Interviewer: The target is type III pantothenate kinase from Mesoplasma.

Target sequence: MKIIQQNYILIDIGNTYTKVYNKQAQLIFRKPTAKIKTIAVELAKLDFDVIVYSKVLNPNCEKIINAFPKPSHDIREIILKNKKKLTVFADIDLNELGTDIALGIVGAISKGHQNFIIIDNGTACTLSVVKNSKFIGVNIYPGWDNLKDHFQQDTQISTTEITHTTQEIGIDTNSALYNGIYKMYWDSLSKDIKKYQQIYQVETCFDVNNEIVLGFQYLLDL

Starting minibinder: DDDDDDDLEARAEKVFRSMEDIFSDDDDDDDDDDENDRLRDEFFKALGKEKVVERFRKYGFSDSQIERVFESQSRRFARYYGN

Modelled complex:
């Protein structure tokens, strides 16, 4: 029986947050990954026969999974096991591709996209290009929130609220940050998007939304 | 058979520890309630007896061995499952 037909739950164990989804791709809960005991209690309340998960290098990830006497499947292993069926990745070393990047691309393809740029701006920011249902490549940038938070920590200059300004150069803190770090980051990303749209003749560009969860579900149906 | 029961109890304790490991290494031992103990109790109550039985099967216990564990640990199971 394919996993997609079983009573499974999806556990996305990220660096900052752990997210749990049901078979209907609905978020059941989201908790800080550091709160592993609370996550285990919430999971114990749920009715499931199978765990499907994605993990990062976190020493407590195995404790969450091992607390439950149910079959569990690492989505990374499912991706690697099915590489011959994942023709979108035929031209690359799938071992080198991050799990979340692969999931987002598979999810976008499952929605019917064949030519697209997908942006995933989380802990890192990734820009992935797909043409004719083939993965072309990915650029990795610092995630915006992570970058601005580290900048604030290092300089003690608040980056919480950076708002648009028409000033050509910084004359106060906001306009200095807007014309500096904000435009440095977003103008650079925008320039790369436009560049790759032209090089690869890809018009569609979007930020990741539910594509990671859809990627899970596509892989469970293989 | 007394030797079998003692060995079974030691093996059963390993199974319980494997599920309780997530609640170990917490130093919340203040005068008031221990949040870690509360979360562990909540976990086992929510998990339910049937899922605990499945864990014992995964560790190679037969149904009769599991029944004996539950009888010998009746105080623990009354705490979580009400009997």

Designer: All structures and binding outcomes here are computed predictions, not measurements.

Interviewer: What do the binder edits Gly48Leu and Asn83Gln do?

Designer: They give a far poorer predicted binder. Neither loop position holds a steady contact beforehand, so contacts don't explain why the candidate has no reliable placement. Perhaps the loop needs glycine's flexibility. The starting design stays as the template, the best design so far.

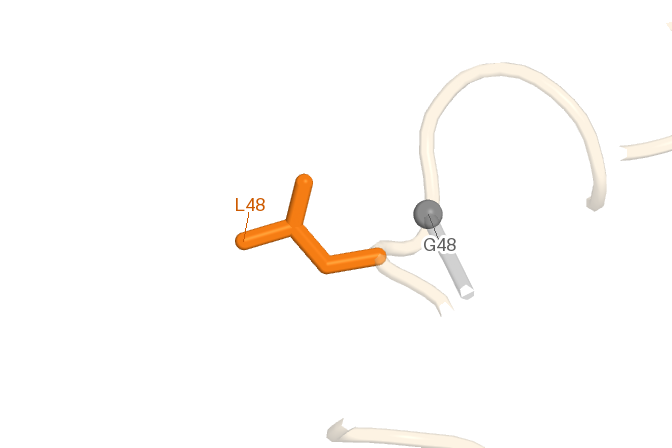
Gly48Leu, with no target residue near enough to draw; close-ups show old side chains gray, new ones orange and target residues blue. These views use one predicted model apiece and draw its polar contacts as dashes; the discussion ignores those that don't recur across predictions.

Interviewer: What about Lys51Gln, in helix 3?

Designer: It is predicted to be helpful, and this candidate becomes the template. Lysine hydrogen-bonds to the backbone of target Leu46 and lies against target Lys70. Glutamine rests on target Pro69 and Lys70. Removing a positive charge beside that lysine may outweigh losing both the hydrogen bond and binder Glu54's salt bridge to it.

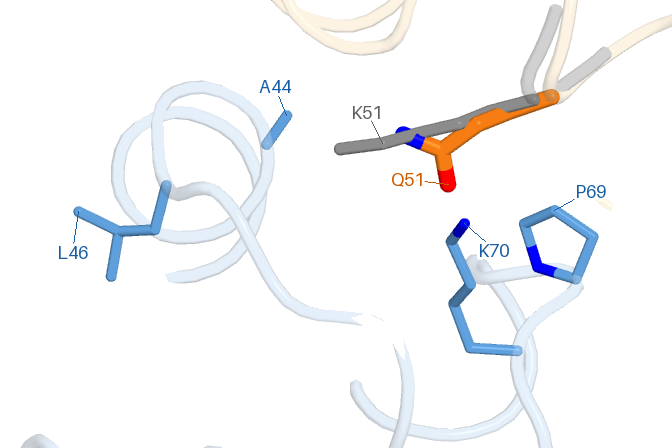
Lys51Gln beside target Leu46, Pro69 and Lys70.

Interviewer: And Asn36Tyr, in helix 2?

Designer: That is predicted to destabilize the complex. Both side chains lie against target Lys37, but only asparagine hydrogen-bonds to it. The ring apparently cannot make up for that bond.

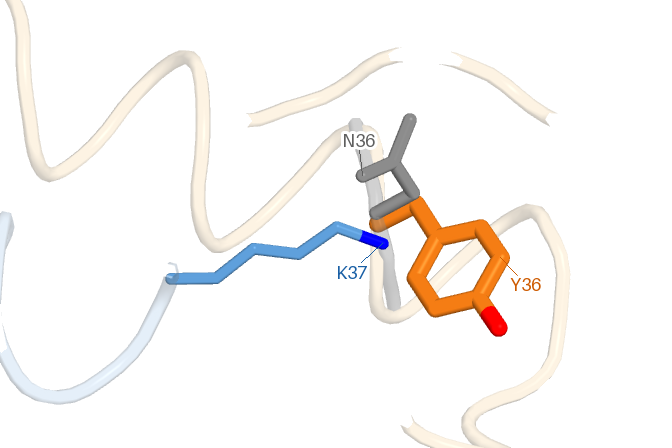
Asn36Tyr beside target Lys37.

Interviewer: How do Leu39Val, Leu47Gly and Arg55Gln fare together?

Designer: They are predicted to be very harmful, leaving no dependable binding arrangement. In the template, the two helix 2 leucines cover target Lys37, Val41 and Phe68, while the arginine bonds to the target's backbone. Trimming the leucines may strip away hydrophobic packing, though no edit is isolated.

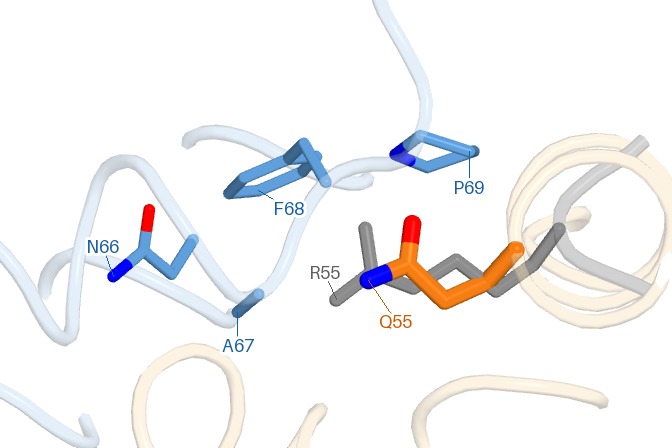
Arg55Gln with target Asn66, Phe68 and Pro69.

Interviewer: What of Asp6Glu, Ala46Ser and Gln51Lys?

Designer: This candidate is a poorer predicted binder. Binder position 6 has no steady contact either way, and serine keeps alanine's contacts with target Ala44 and Lys45, though its hydroxyl may suit them less. Lysine at 51 gives up the packing on target Pro69 and Lys70, consistent with glutamine's earlier advantage.

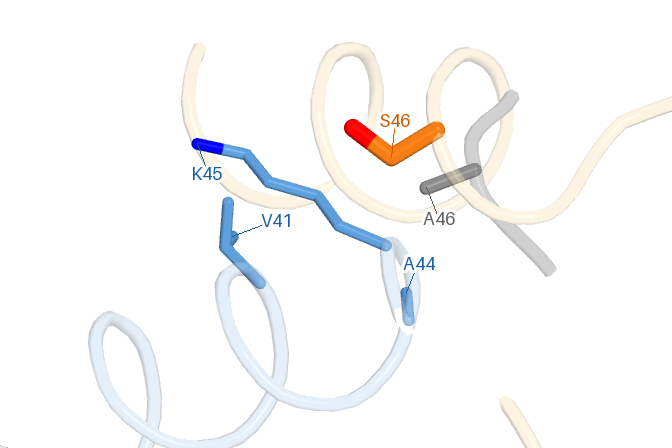
Ala46Ser near target Val41, Ala44 and Lys45.

Interviewer: And Phe23Leu, Gln51Lys and Ser64Asp?

Designer: Together they are predicted to destabilize the complex severely, and the binder's placement becomes uncertain. The candidate loses a loop ring that rests on target Lys37 and returns a positive charge near target Lys70, either of which could matter. Binder Ser64, in helix 4, has no steady contact to lose.

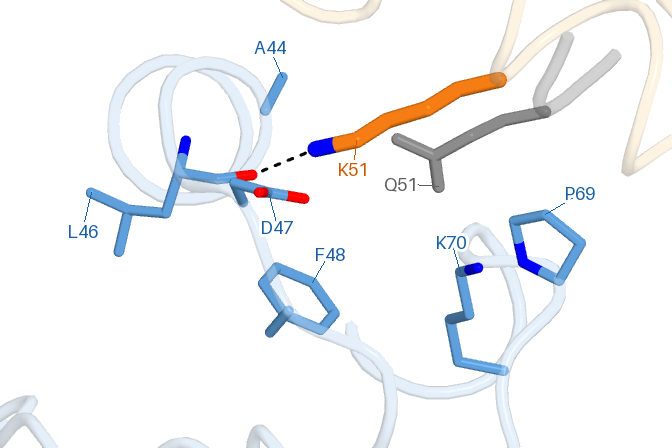
Gln51Lys among target Leu46, Asp47, Pro69 and Lys70.

Interviewer: What happens with Asp27Asn and Leu47Asn?

Designer: The pair is predicted to be harmful. In the binder's loop, Asn27 gains packing on target Ile36 and a hydrogen bond to target Lys63, and other contacts form elsewhere. But binder Asn47 only grazes target Phe68, where leucine sits snugly. A polar amide on that hydrophobic patch probably costs more than the gains repay.

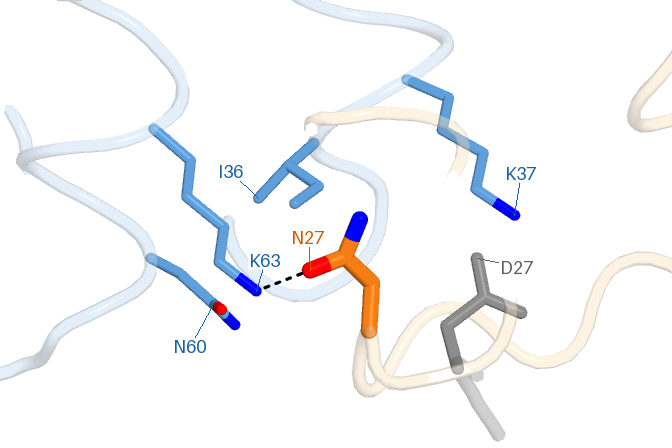
Asp27Asn near target Ile36, Lys37 and Lys63.

Interviewer: How about Asp27Tyr, Phe43Leu and Gln51Phe?

Designer: The result is a much poorer predicted binder, with no trustworthy docking. The template's Phe43 reaches from helix 2 across target Ala40, Val41, Ala44, Ala67 and Phe68. Leucine may underfill that surface, although the two new rings could also be responsible.

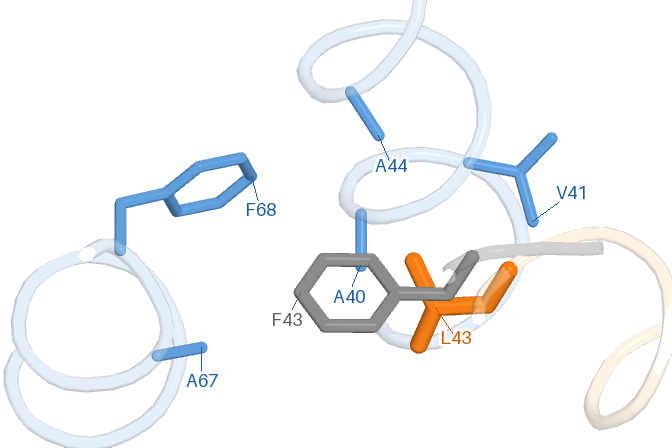
Phe43Leu among target Ala40, Val41, Ala44, Ala67 and Phe68.

Interviewer: And Phe23Arg, Asp28Gln and Leu39Phe?

Designer: These are predicted to be very harmful, and no clear bound arrangement emerges. The template's Phe23 and Leu39 both touch target Lys37, while its Asp28 just brushes target Ala34. Arginine might repel the lysine, and a ring at 39 might crowd it.

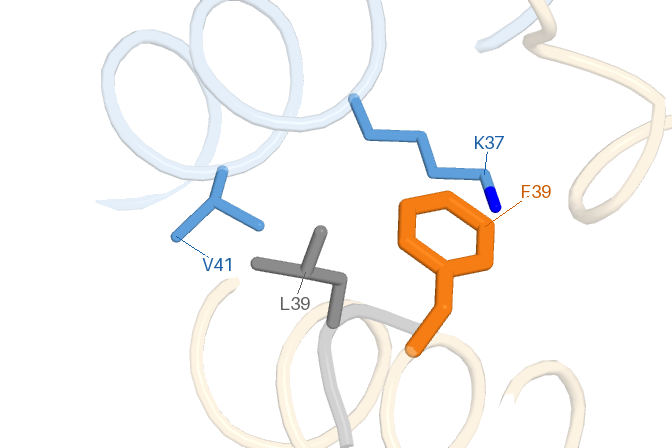
Leu39Phe beside target Lys37 and Val41.

Interviewer: What comes of Arg55Gln with Phe70Tyr?

Designer: This is a far better predicted binder, and it becomes the template. In helix 3, glutamine keeps arginine's packing on target Pro69 and its bond to the backbone of target Asn66, losing the one to target Phe68. Binder position 70 makes no steady contact before or after. Elsewhere, binder Glu42 gains a salt bridge to target Lys45 and binder Asp21 meets target Lys63, while some packing is lost.

Shedding positive charge may suit this lysine-rich surface, but tyrosine could contribute through the binder's fold. The result also suggests that the leucine edits lie behind the earlier setback involving Arg55Gln.

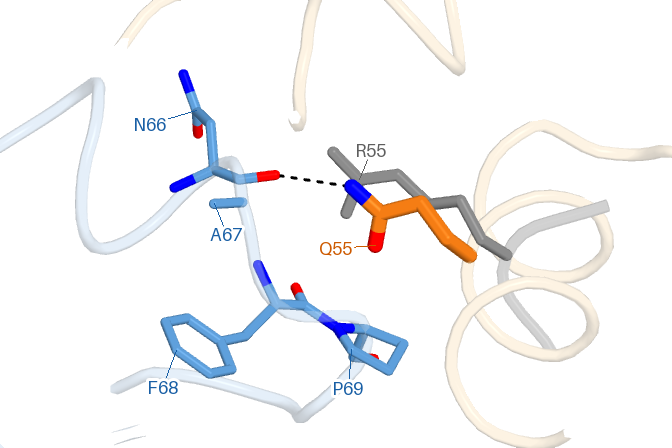
Arg55Gln alongside target Asn66, Ala67, Phe68 and Pro69.

Interviewer: What do Glu42Lys and Gln51Thr do?

Designer: They are predicted to destabilize the complex. Binder Lys42 still touches target Val41, but puts a like charge where the salt bridge to target Lys45 was. Threonine, perhaps too short, loses glutamine's contact with target Pro69, and binder Gln55 loses its hydrogen bond.

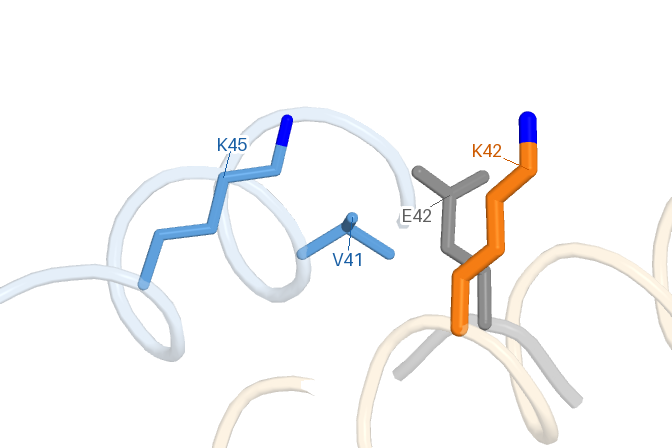
Glu42Lys beside target Val41 and Lys45.

Interviewer: And Ser18Pro with Gln55Arg?

Designer: That makes a poorer predicted binder. Proline settles against target Asn66, which serine only skims, and arginine regains the backbone bond to target Phe68. Packing around target Pro69 is reshuffled, and binder Asp21 leaves target Lys63. Proline may distort helix 1, or the restored charge may be unwelcome.

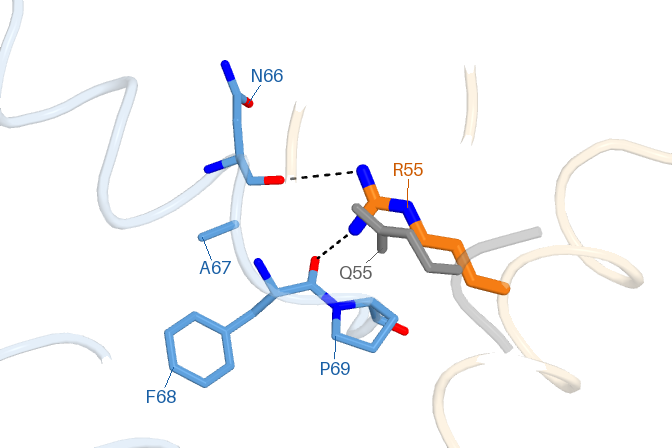
Gln55Arg with target Asn66, Phe68 and Pro69.

Interviewer: How do Leu39Trp and Glu42Tyr fare?

Designer: They are predicted to be strongly destabilizing, and the candidate cannot be placed with confidence. Both original side chains lie against target Val41. Two bulky rings may not fit there, and tyrosine cannot replace the salt bridge to target Lys45.

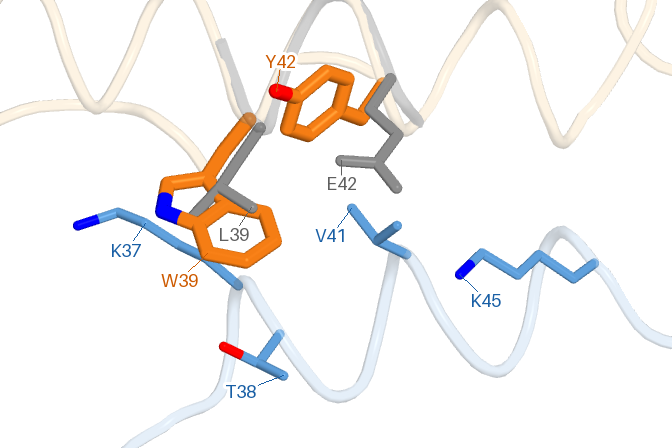
Leu39Trp and Glu42Tyr near target Lys37, Val41 and Lys45.

Interviewer: What about Leu39Phe, Leu47Phe and Gln55Lys?

Designer: This candidate is a far poorer predicted binder. The rings keep the leucines' contacts, binder Phe47 also reaches target Pro69, and lysine adds a backbone bond to target Phe68. However, binder Glu42 loses its salt bridge. Extra bulk or positive charge may be responsible; added contacts need not mean a better fit.

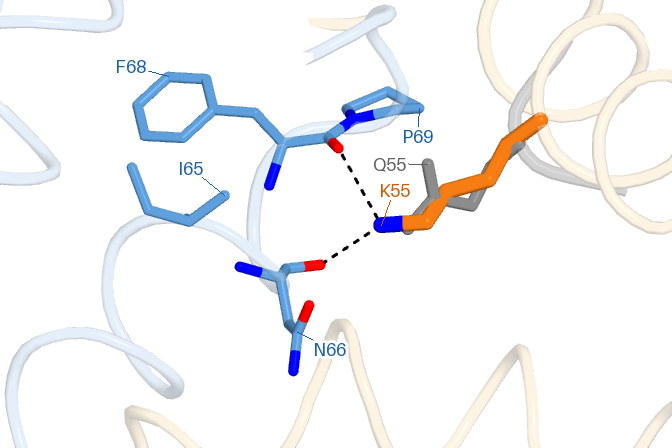
Gln55Lys near target Asn66, Phe68 and Pro69.

Interviewer: And Asp25Tyr with Glu54Gln?

Designer: They are predicted to be harmless, with no real gain, so the template stays. The binder's loop position 25 remains without a steady contact, and glutamine leans on target Pro69 as glutamate does, suggesting that this packing needs no charge.

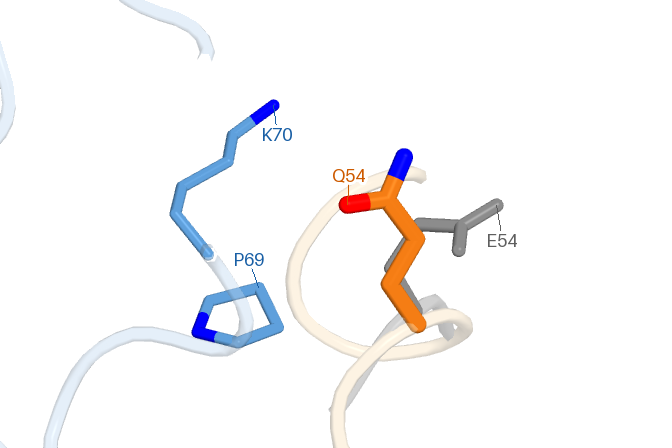
Glu54Gln beside target Pro69 and Lys70.

Interviewer: What follows from Ile22Val, Asp31Val and Lys45Arg?

Designer: They are predicted to stabilize the complex, and all three enter the template. At loop position 22, isoleucine touches target Ile36, Lys63 and Ile64, whereas valine touches target Ile36 and Ala40. Binder Val31 makes a new contact with target Lys37 as binder Leu39 lets go of it, and binder Gln51 regains target Lys70. Binder position 45 has no steady contact either way. The loop may fit better, but no single edit can take the credit.

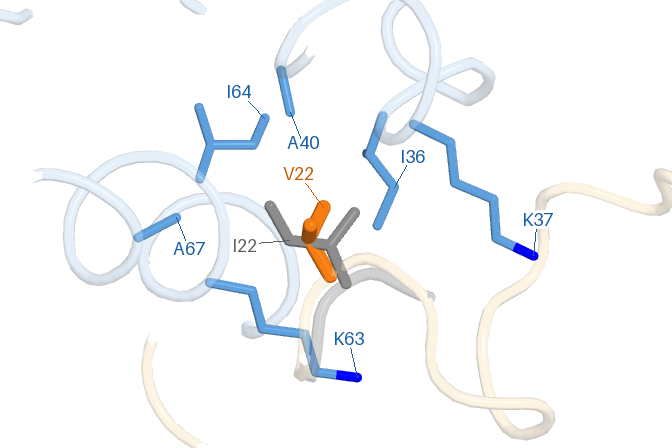
Ile22Val among target Ile36, Ala40, Lys63 and Ile64.

Interviewer: What does Asp27Ala do alone?

Designer: Predicted binding is about unchanged, and the template keeps aspartate. Alanine still touches target Ile36 but loses the salt bridge to target Lys63, so that bridge seems to add little.

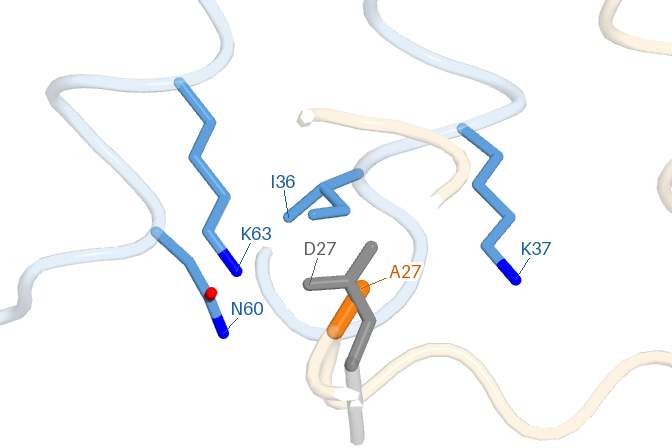
Asp27Ala near target Ile36 and Lys63.

Interviewer: And Asp27Ala with Leu47Met?

Designer: The pair is predicted to be harmless, but is not carried forward. Here alanine has no steady contact. Methionine keeps leucine's contact with target Phe68 and adds target Ala44, so a flexible hydrophobic chain appears to be an adequate substitute.

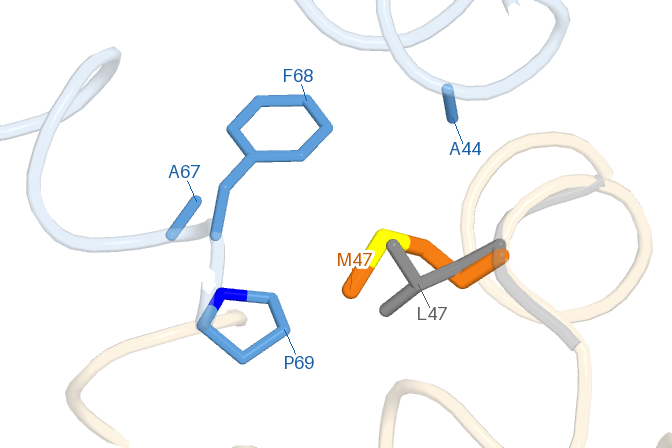
Leu47Met beside target Ala44 and Phe68.

Interviewer: Which design comes out best overall?

Designer: The one carrying Ile22Val, Asp31Val, Lys45Arg, Lys51Gln, Arg55Gln and Phe70Tyr. It is a far better predicted binder than the start, with a confidently modelled interface.

Its sequence: DDDDDDDLEARAEKVFRSMEDVFSDDDDDDVDDDENDRLRDEFFRALGKEQVVEQFRKYGFSDSQIERVYESQSRRFARYYGN

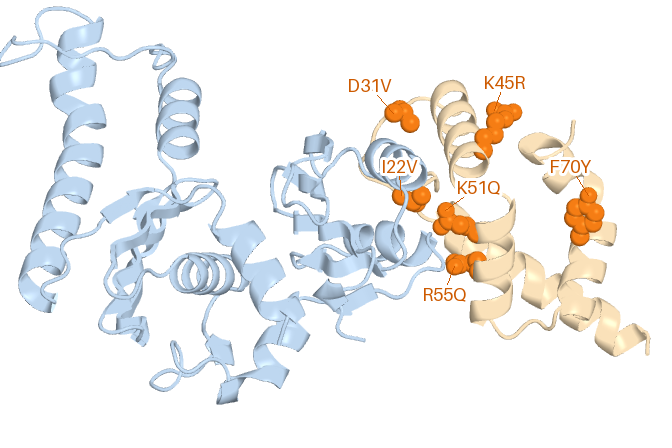
The final complex, with the target pale blue, the binder pale orange and side chains that differ from the start as orange spheres.

Interviewer: So what does this target want from a binder?

Designer: The predictions favor a closely fitted hydrophobic face on binder helix 2, where Leu39, Phe43, Ala46 and leucine or methionine at 47 cover target Val41, Ala44 and Phe68. Beside it, they favor binder Asn36 hydrogen-bonding to target Lys37 and binder Glu42 pairing with target Lys45. Neutral glutamines at binder positions 51 and 55 suit the area around target Pro69, while the binder's nonpolar Val22, Phe23 and Val31 cover target Ile36 and Lys37.

They disfavor tyrosine at binder position 36 and lysine at 51. Less certainly, because those edits come in groups, they also disfavor positive charge at 23, 42 or 55, rings at 39, a smaller side chain at 43, a tiny or polar one at 47, and replacing the glycine at 48.